# Mutating a minibinder against the acetylase RimI

A glutamate projects from a helix of the target, ribosomal protein S18 acetylase RimI from the FCB group, between a lysine one turn back and a tryptophan one turn ahead. A 68-residue minibinder lays its first helix across this glutamate and the neighbouring strand, while its third helix covers a more hydrophobic surface alongside.

Target sequence: MEFRIATAADIPGMSRVRFAVQENQLSDPSLVTPENYREMIGEKGAGWVCAVAGEVVGFSIVDLTEANVWALFVDPTYAGRGIGRKLHDEMLAWSLAQGQQHLWLSTDSGTRAEAFYRKAGWQQTGTAPNGEVRFELSLPAWSSRFQAAE

Starting binder: MTEDERLALRFRELSHELMTAVADGEPTGEIIQKLKNTAEAIEDPAMRERFQLVARVLAKLAEAYQAQ

Computed backbone of the complex, before any changes:
């Protein structure tokens, strides 16, 4: 499997993975446009993909202008292989290198995604107007988990 | 593009190589050393310190992934 920069050529694959994950949720998954992806992986932030045999199976996107994890999705048939954790950690490491101090995200309550973020050290700070759980993370605090062994 | 910007781009490329190597169960030591060397070469002191920190973080992440 290959981890690499997300580019505009990856947008159809990223959209397919997002739809595959959101298929078991409410019926409004098509609110995200190709232009939204282009903005996020271009001027606003950066994106990461994991590909297997040339097919996108997972991706993450950070919006540095809003300090937001805009997307983190893994194809359900590839779950449990550490793909999401690696996409998450590379995104955080890159954001920290850019000088970012904090990130936030919103996700549905009672989901695998919520459990993932709690396990990764994100702290719940509230509920968004749409009923999603809001999480926040200090990037310096996250990085300190790896410094003591030096 | 400045030399520091070029080094930052190289650093990002090395981080992709690291994650791929970790996922494939390949040795990571040379990639980690290249990350550290690339960060050390950065001229701007504040930027250098951030990239040096991130190189250490990536090294520890690679160790944690491989210990499972």
């Amino acid at each position: 499997m290959e981890f690499r920069i997300a580019t505009a050529a990856d947008i159809p694959g990223m959209s397919r993975v997002r739809f595959a994950v959101q298929e078991n949720q409410l019926s409004d998954p098509s609110l995200v446009t190709p232009e939204n992806y282009r903005e996020m992986i271009g001027e606003k932030g950066a994106g990461w993909v994991c590909a297997v045999a040339g097919e996108v199976v997972g991706f993450s996107i950070v919006d540095l202008t809003e300090a937001n994890v805009w997307a983190l999705f893994v194809d359900p048939t590839y779950a449990g292989r550490g793909i999401g954790r690696k996409l998450h950690d590379e995104m955080l490491a890159w954001s920290l290198a850019q000088g970012q101090q904090h990130l936030w995200l919103s996700t549905d309550s009672g989901t695998r995604a919520e459990a993932f973020y709690r396990k990764a050290g994100w702290q719940q700070t509230g509920t968004a107007p749409n009923g999603e759980v809001r999480f926040e993370l200090s990037l310096p605090a996250w990085s300190s988990r790896f410094q003591a062994a030096e | 593009m400045t030399e520091d910007e070029r080094l930052a781009l190289r650093f990002r490329e090395l981080s992709h190589e690291l994650m791929t190597a970790v996922a494939d169960g390949e040795p990571t030591g040379e990639i980690i050393q290249k990350l550290k060397n690339t960060a050390e070469a950065i001229e701007d002191p504040a930027m250098r310190e951030r990239f040096q920190l991130v190189a250490r973080v990536l090294a520890k992440l690679a160790e944690a992934y491989q210990a499972q």

All structures and binding outcomes here are computational estimates, and none has been measured. Each variant is compared with the parent sequence, meaning the best design so far.

## S15R + D24F

In binder helix 1, Ser15 hydrogen-bonds to that glutamate, Glu90, and Asp24 grazes target Met1. The pair of mutations is predicted to destabilize the complex greatly, leaving no reliable binding mode. Arginine may be too bulky for position 15, though Phe24 could also contribute.

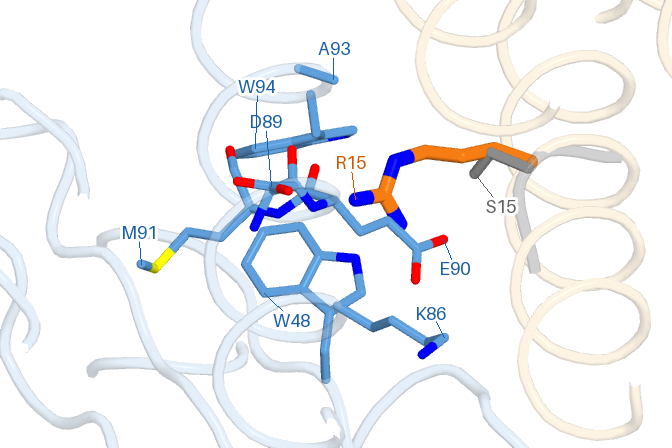
S15R overlaid on the parent's pose near target Glu90 and Trp94, with the old side chain gray, the new one orange and target residues blue. Here and below, any dashes link polar atoms that lie close in one sampled model; the text counts only contacts that most of the models share.

## R56K + V57F

In binder helix 3, Arg56 makes no lasting target contact, while Val57 nestles against target Trp142, Ser143 and Phe146. Severe destabilization is predicted, and the binder's placement becomes uncertain. The phenyl ring probably overfills valine's space, although neither mutation is tested alone.

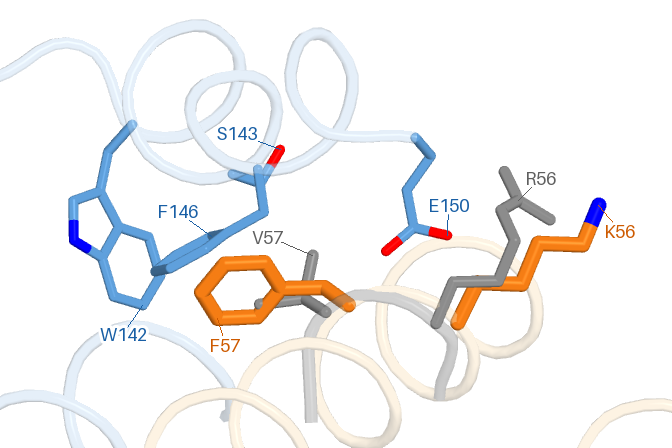
R56K + V57F with target Trp142, Ser143 and Phe146.

## L61H

One turn along, binder Leu61 lies against target Asp89, Trp142 and Phe146. Histidine is predicted to destabilize the complex sharply. No dependable pose emerges, which suggests that a polar ring is a poor substitute for leucine beside these aromatic residues.

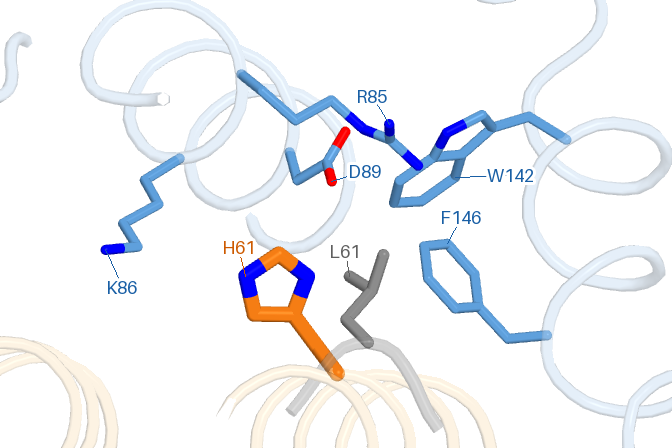
L61H with target Asp89, Trp142 and Phe146.

## V54L + L61T

Binder Val54 touches target Ala93, Leu96 and Ala97, and Leu61 meets Asp89 and the aromatic pair. This variant is predicted to be far less stable in complex, with no well-defined arrangement. Leucine may crowd the target helix, threonine may fall short of the aromatic rings, or both.

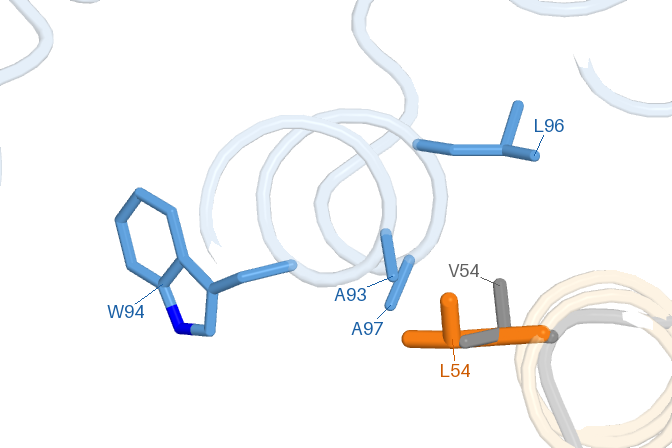
V54L overlaid on the parent's pose near target Ala93, Leu96 and Ala97.

## E3P + F51H

Glu3, near the start of binder helix 1, has no steady target partner, and Phe51 in helix 3 rests on target Ala97. Together the mutations are predicted to stabilize the complex, and the variant becomes the parent sequence. His51 still touches Ala97, while binder His16 gains packing with target Glu90, and binder Arg50 with Ala97 and Gln98. The interface may settle more closely, but neither mutation can be credited separately.

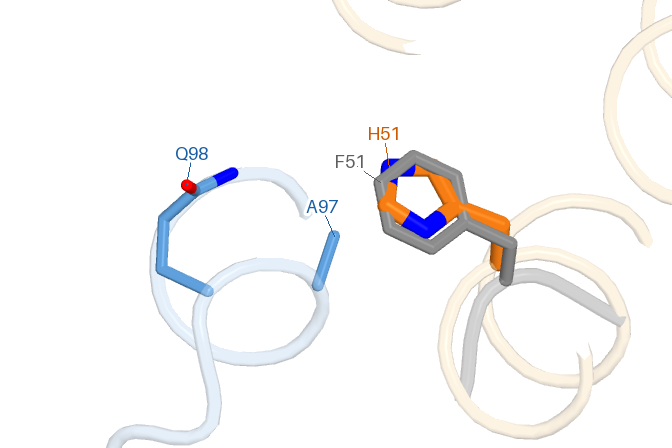
F51H with target Ala97 and Gln98.

## R50M

Binder Arg50 hydrogen-bonds to the backbone of target Ala97 and lies along Ala97, Gln98 and Gly99. Methionine is predicted to destabilize the complex greatly, and the binder cannot be placed reliably. Helix ends expose backbone carbonyls, so the likely loss is arginine's ability to cap this one.

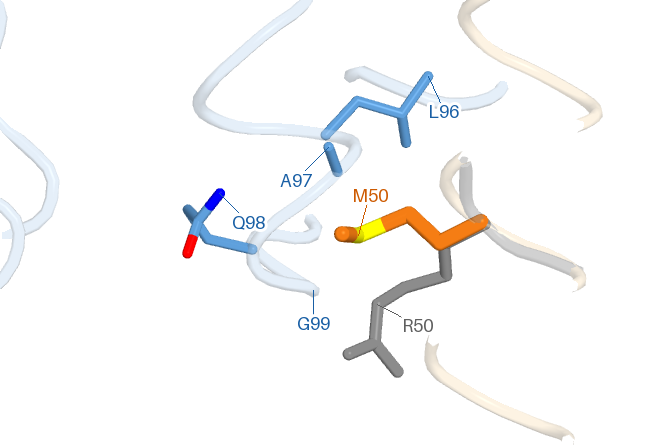
R50M overlaid on the parent's pose near target Ala97, Gln98 and Gly99.

## A23M + L53M

Ala23 in binder helix 1 contacts target Met1 and Phe3, and Leu53 in helix 3 contacts target Leu96. The prediction is a destabilized complex. Both methionines retain those partners, and Met23 also reaches target Lys86. Ordering long, flexible side chains may cost more than the added contact returns.

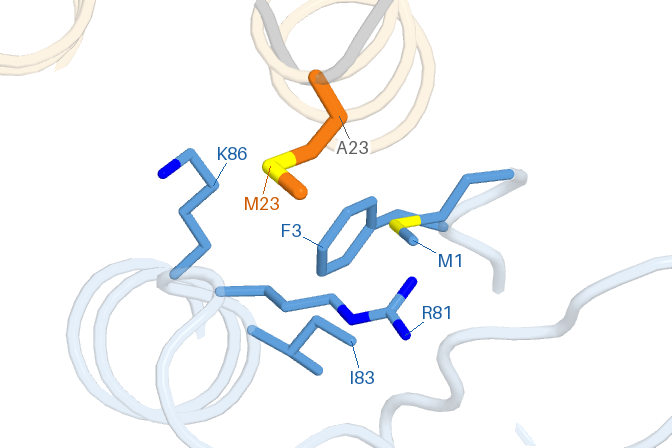
A23M with target Met1, Phe3 and Lys86.

## D24N

Binder Asp24 only brushes target Met1. Asparagine is predicted to stabilize the complex and is carried forward. Asn24 hydrogen-bonds to the Met1 backbone, which may help secure this edge of the interface, though the bond need not be unique to asparagine.

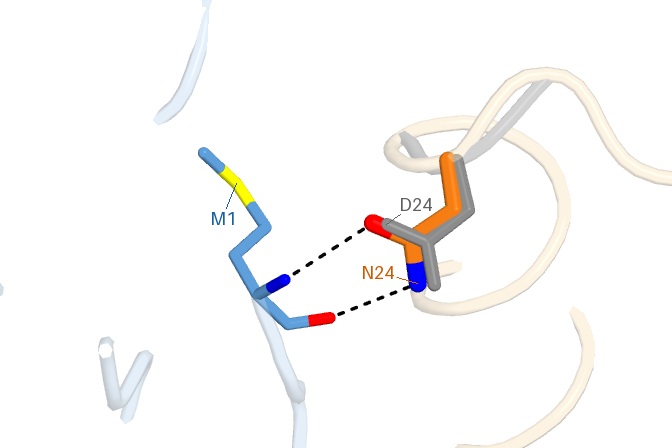
D24N with target Met1.

## H16S + V54A

Binder His16 touches target Arg4, Ile5, Trp48 and Glu90, hydrogen-bonding to Glu90 and the Ile5 backbone. Val54 sits against target Ala93, Leu96 and Ala97. Shrinking both is predicted to stabilize the complex, and both mutations enter the parent sequence.

Ser16 keeps the hydrogen bonding to Glu90 and lies against target Phe3 and Arg4. Ala54 merely skims valine's former partners, while binder Ala23 gains contact with target Lys86. Smaller side chains may let the helices sit closer, but their separate contributions are unknown.

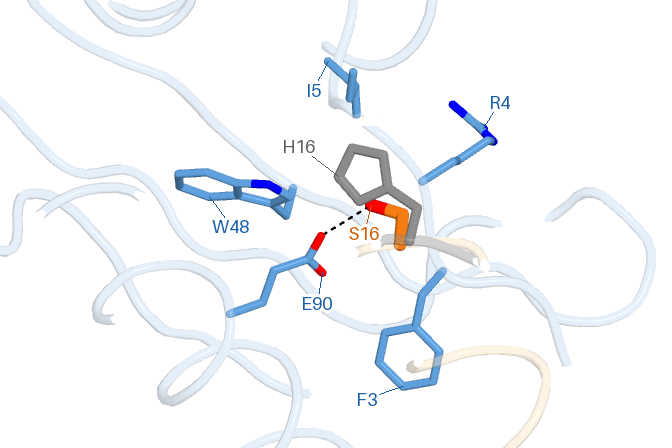
H16S with target Phe3, Arg4, Ile5, Trp48 and Glu90.

## L61M

Binder Leu61 still contacts target Asp89, Trp142 and Phe146. Methionine leaves predicted stability about the same, so leucine stays. Met61 loses Trp142, and binder Tyr65 loses its packing with Asp89, yet a flexible hydrophobic chain apparently serves adequately.

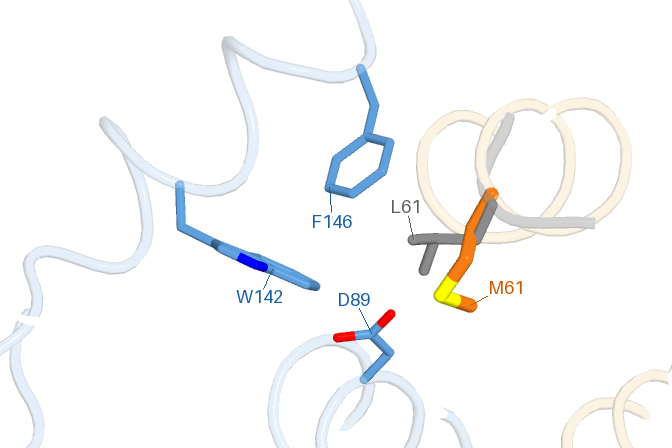
L61M with target Asp89, Trp142 and Phe146.

## S15T + S16G

Both binder serines hydrogen-bond to target Glu90, and Ser16 also touches Phe3 and Arg4. Predicted stability is essentially unchanged, and the parent sequence stands. Thr15 contacts Glu90 without a hydrogen bond, and Gly16 scarcely reaches Phe3 and Glu90. Small size may matter more here than the bonds themselves.

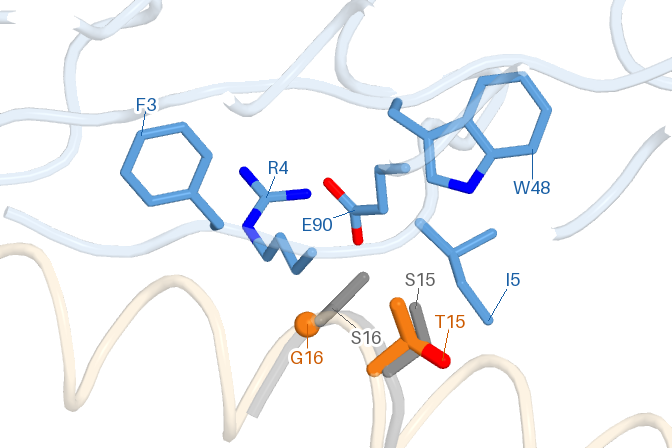
S15T + S16G with target Phe3, Arg4 and Glu90.

## S15Y

Binder Ser15 both touches and hydrogen-bonds to target Glu90. Tyrosine is predicted to destabilize the complex severely. It does contact Glu90, Ala93 and Trp94, exchanging the Glu90 hydrogen bond for one to the Ala93 backbone. These contacts do not explain so large a loss, but the ring may strain the surrounding fit.

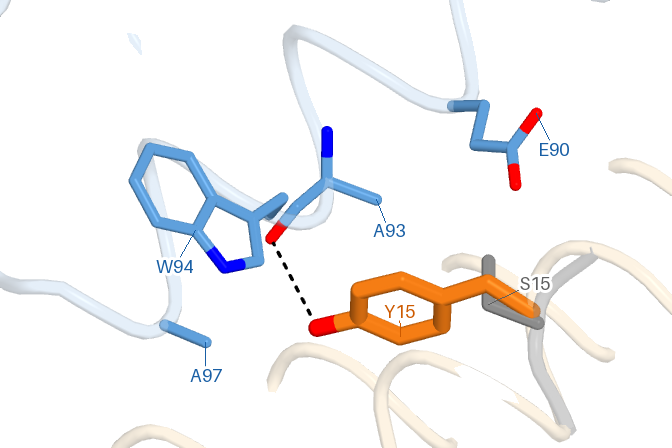
S15Y with target Glu90, Ala93 and Trp94.

## R50Y + Y65R

Binder Arg50 caps the target helix at Ala97. At the other end of helix 3, Tyr65 lies against target Arg85, Lys86 and Asp89, hydrogen-bonding to the aspartate. A large destabilization is predicted, with no trustworthy pose. Losing Arg50 could suffice, as R50M suggests, and Arg65 might also be repelled by its positively charged neighbours.

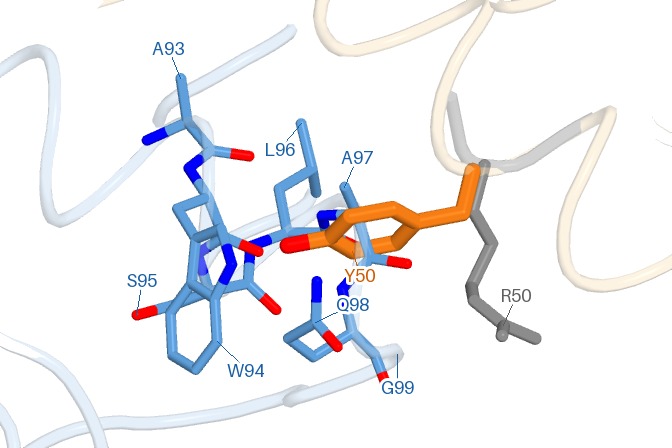
R50Y overlaid on the parent's pose near target Ala97, Gln98 and Gly99.

## S15Y + L61F

Aromatic residues replace binder Ser15, beside target Glu90, and Leu61, beside target Asp89, Trp142 and Phe146. The combination is predicted to destabilize the complex greatly, and its geometry is unresolved. Because S15Y alone already carries a large penalty, the effect of Phe61 remains unclear.

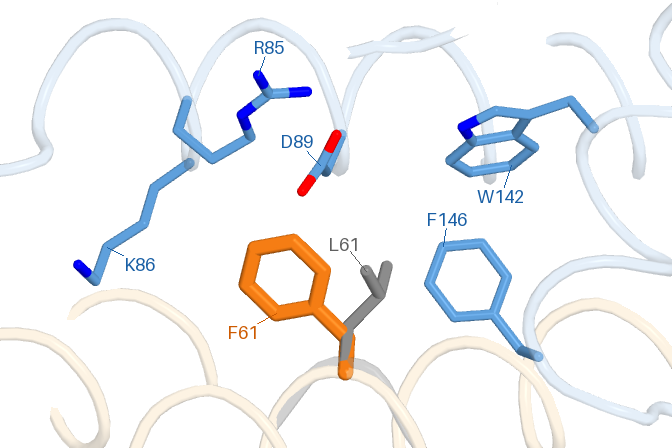
L61F overlaid on the parent's pose near target Asp89, Trp142 and Phe146.

## N24D

Binder Asn24, hydrogen-bonded to the backbone of target Met1, reverts to aspartate. Little change in stability is predicted, and asparagine is retained. Asp24 now also bonds to that backbone, so asparagine's earlier advantage may depend on context, since positions 16 and 54 have changed in between.

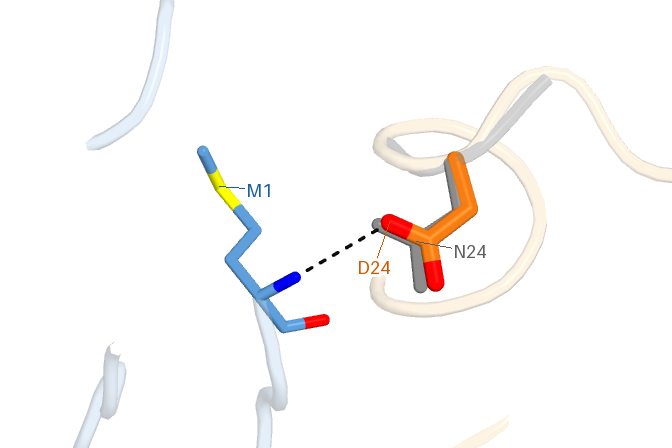
N24D with target Met1.

## T20S + H51Y

Binder Thr20 hydrogen-bonds to the backbone of target Phe3, and His51 rests on target Ala97. The complex is predicted to be about as stable as before, so neither mutation is kept. Both interactions persist. Tyr51 adds a hydrogen bond to target Gln98 and binder Ala54 settles against Ala97, while binder Arg50 loses contact with Gly99. The gains and loss may roughly cancel.

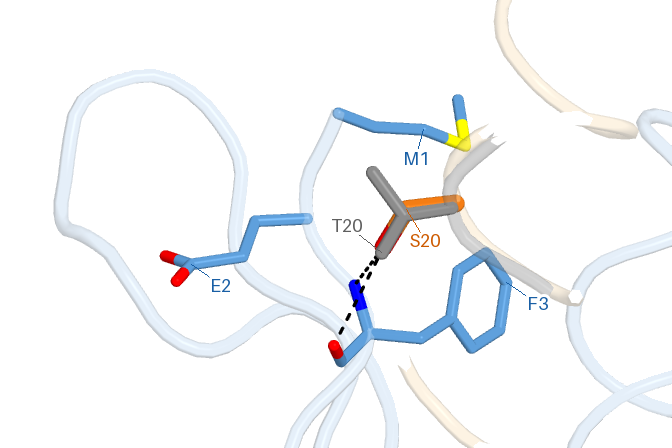
T20S with target Met1, Glu2 and Phe3.

## E3P + H16S + D24N + F51H + V54A

The best design carries these five mutations, which together are predicted to stabilize the complex greatly relative to the start.

Final binder: MTPDERLALRFRELSSELMTAVANGEPTGEIIQKLKNTAEAIEDPAMRERHQLAARVLAKLAEAYQAQ

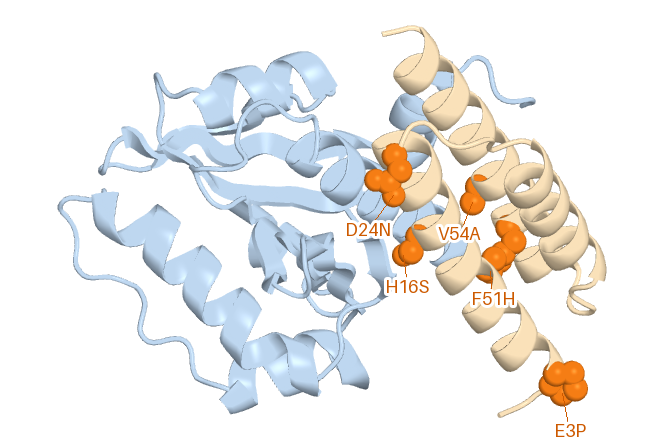
The final complex, with the target pale blue, the binder pale orange and side chains that differ from the start as orange spheres.

Along binder helix 1, the predictions favor small residues at positions 15 and 16, opposite target Glu90, and polar residues at 20 and 24 that bond to the target backbone. Arg12, Met19 and Val22 also form part of the modelled interface but are never varied.

Along helix 3, they favor arginine at 50 to cap the target helix, valine at 57, and leucine or methionine at 61 beside the target's aromatic pair. Histidine or tyrosine at 51, alanine at 54 and tyrosine at 65 fit this arrangement. The clearest choices to avoid are tyrosine at 15, methionine at 50 and histidine at 61. Larger residues at 23, 54 and 57 also appear unfavorable, although that evidence comes only from paired mutations.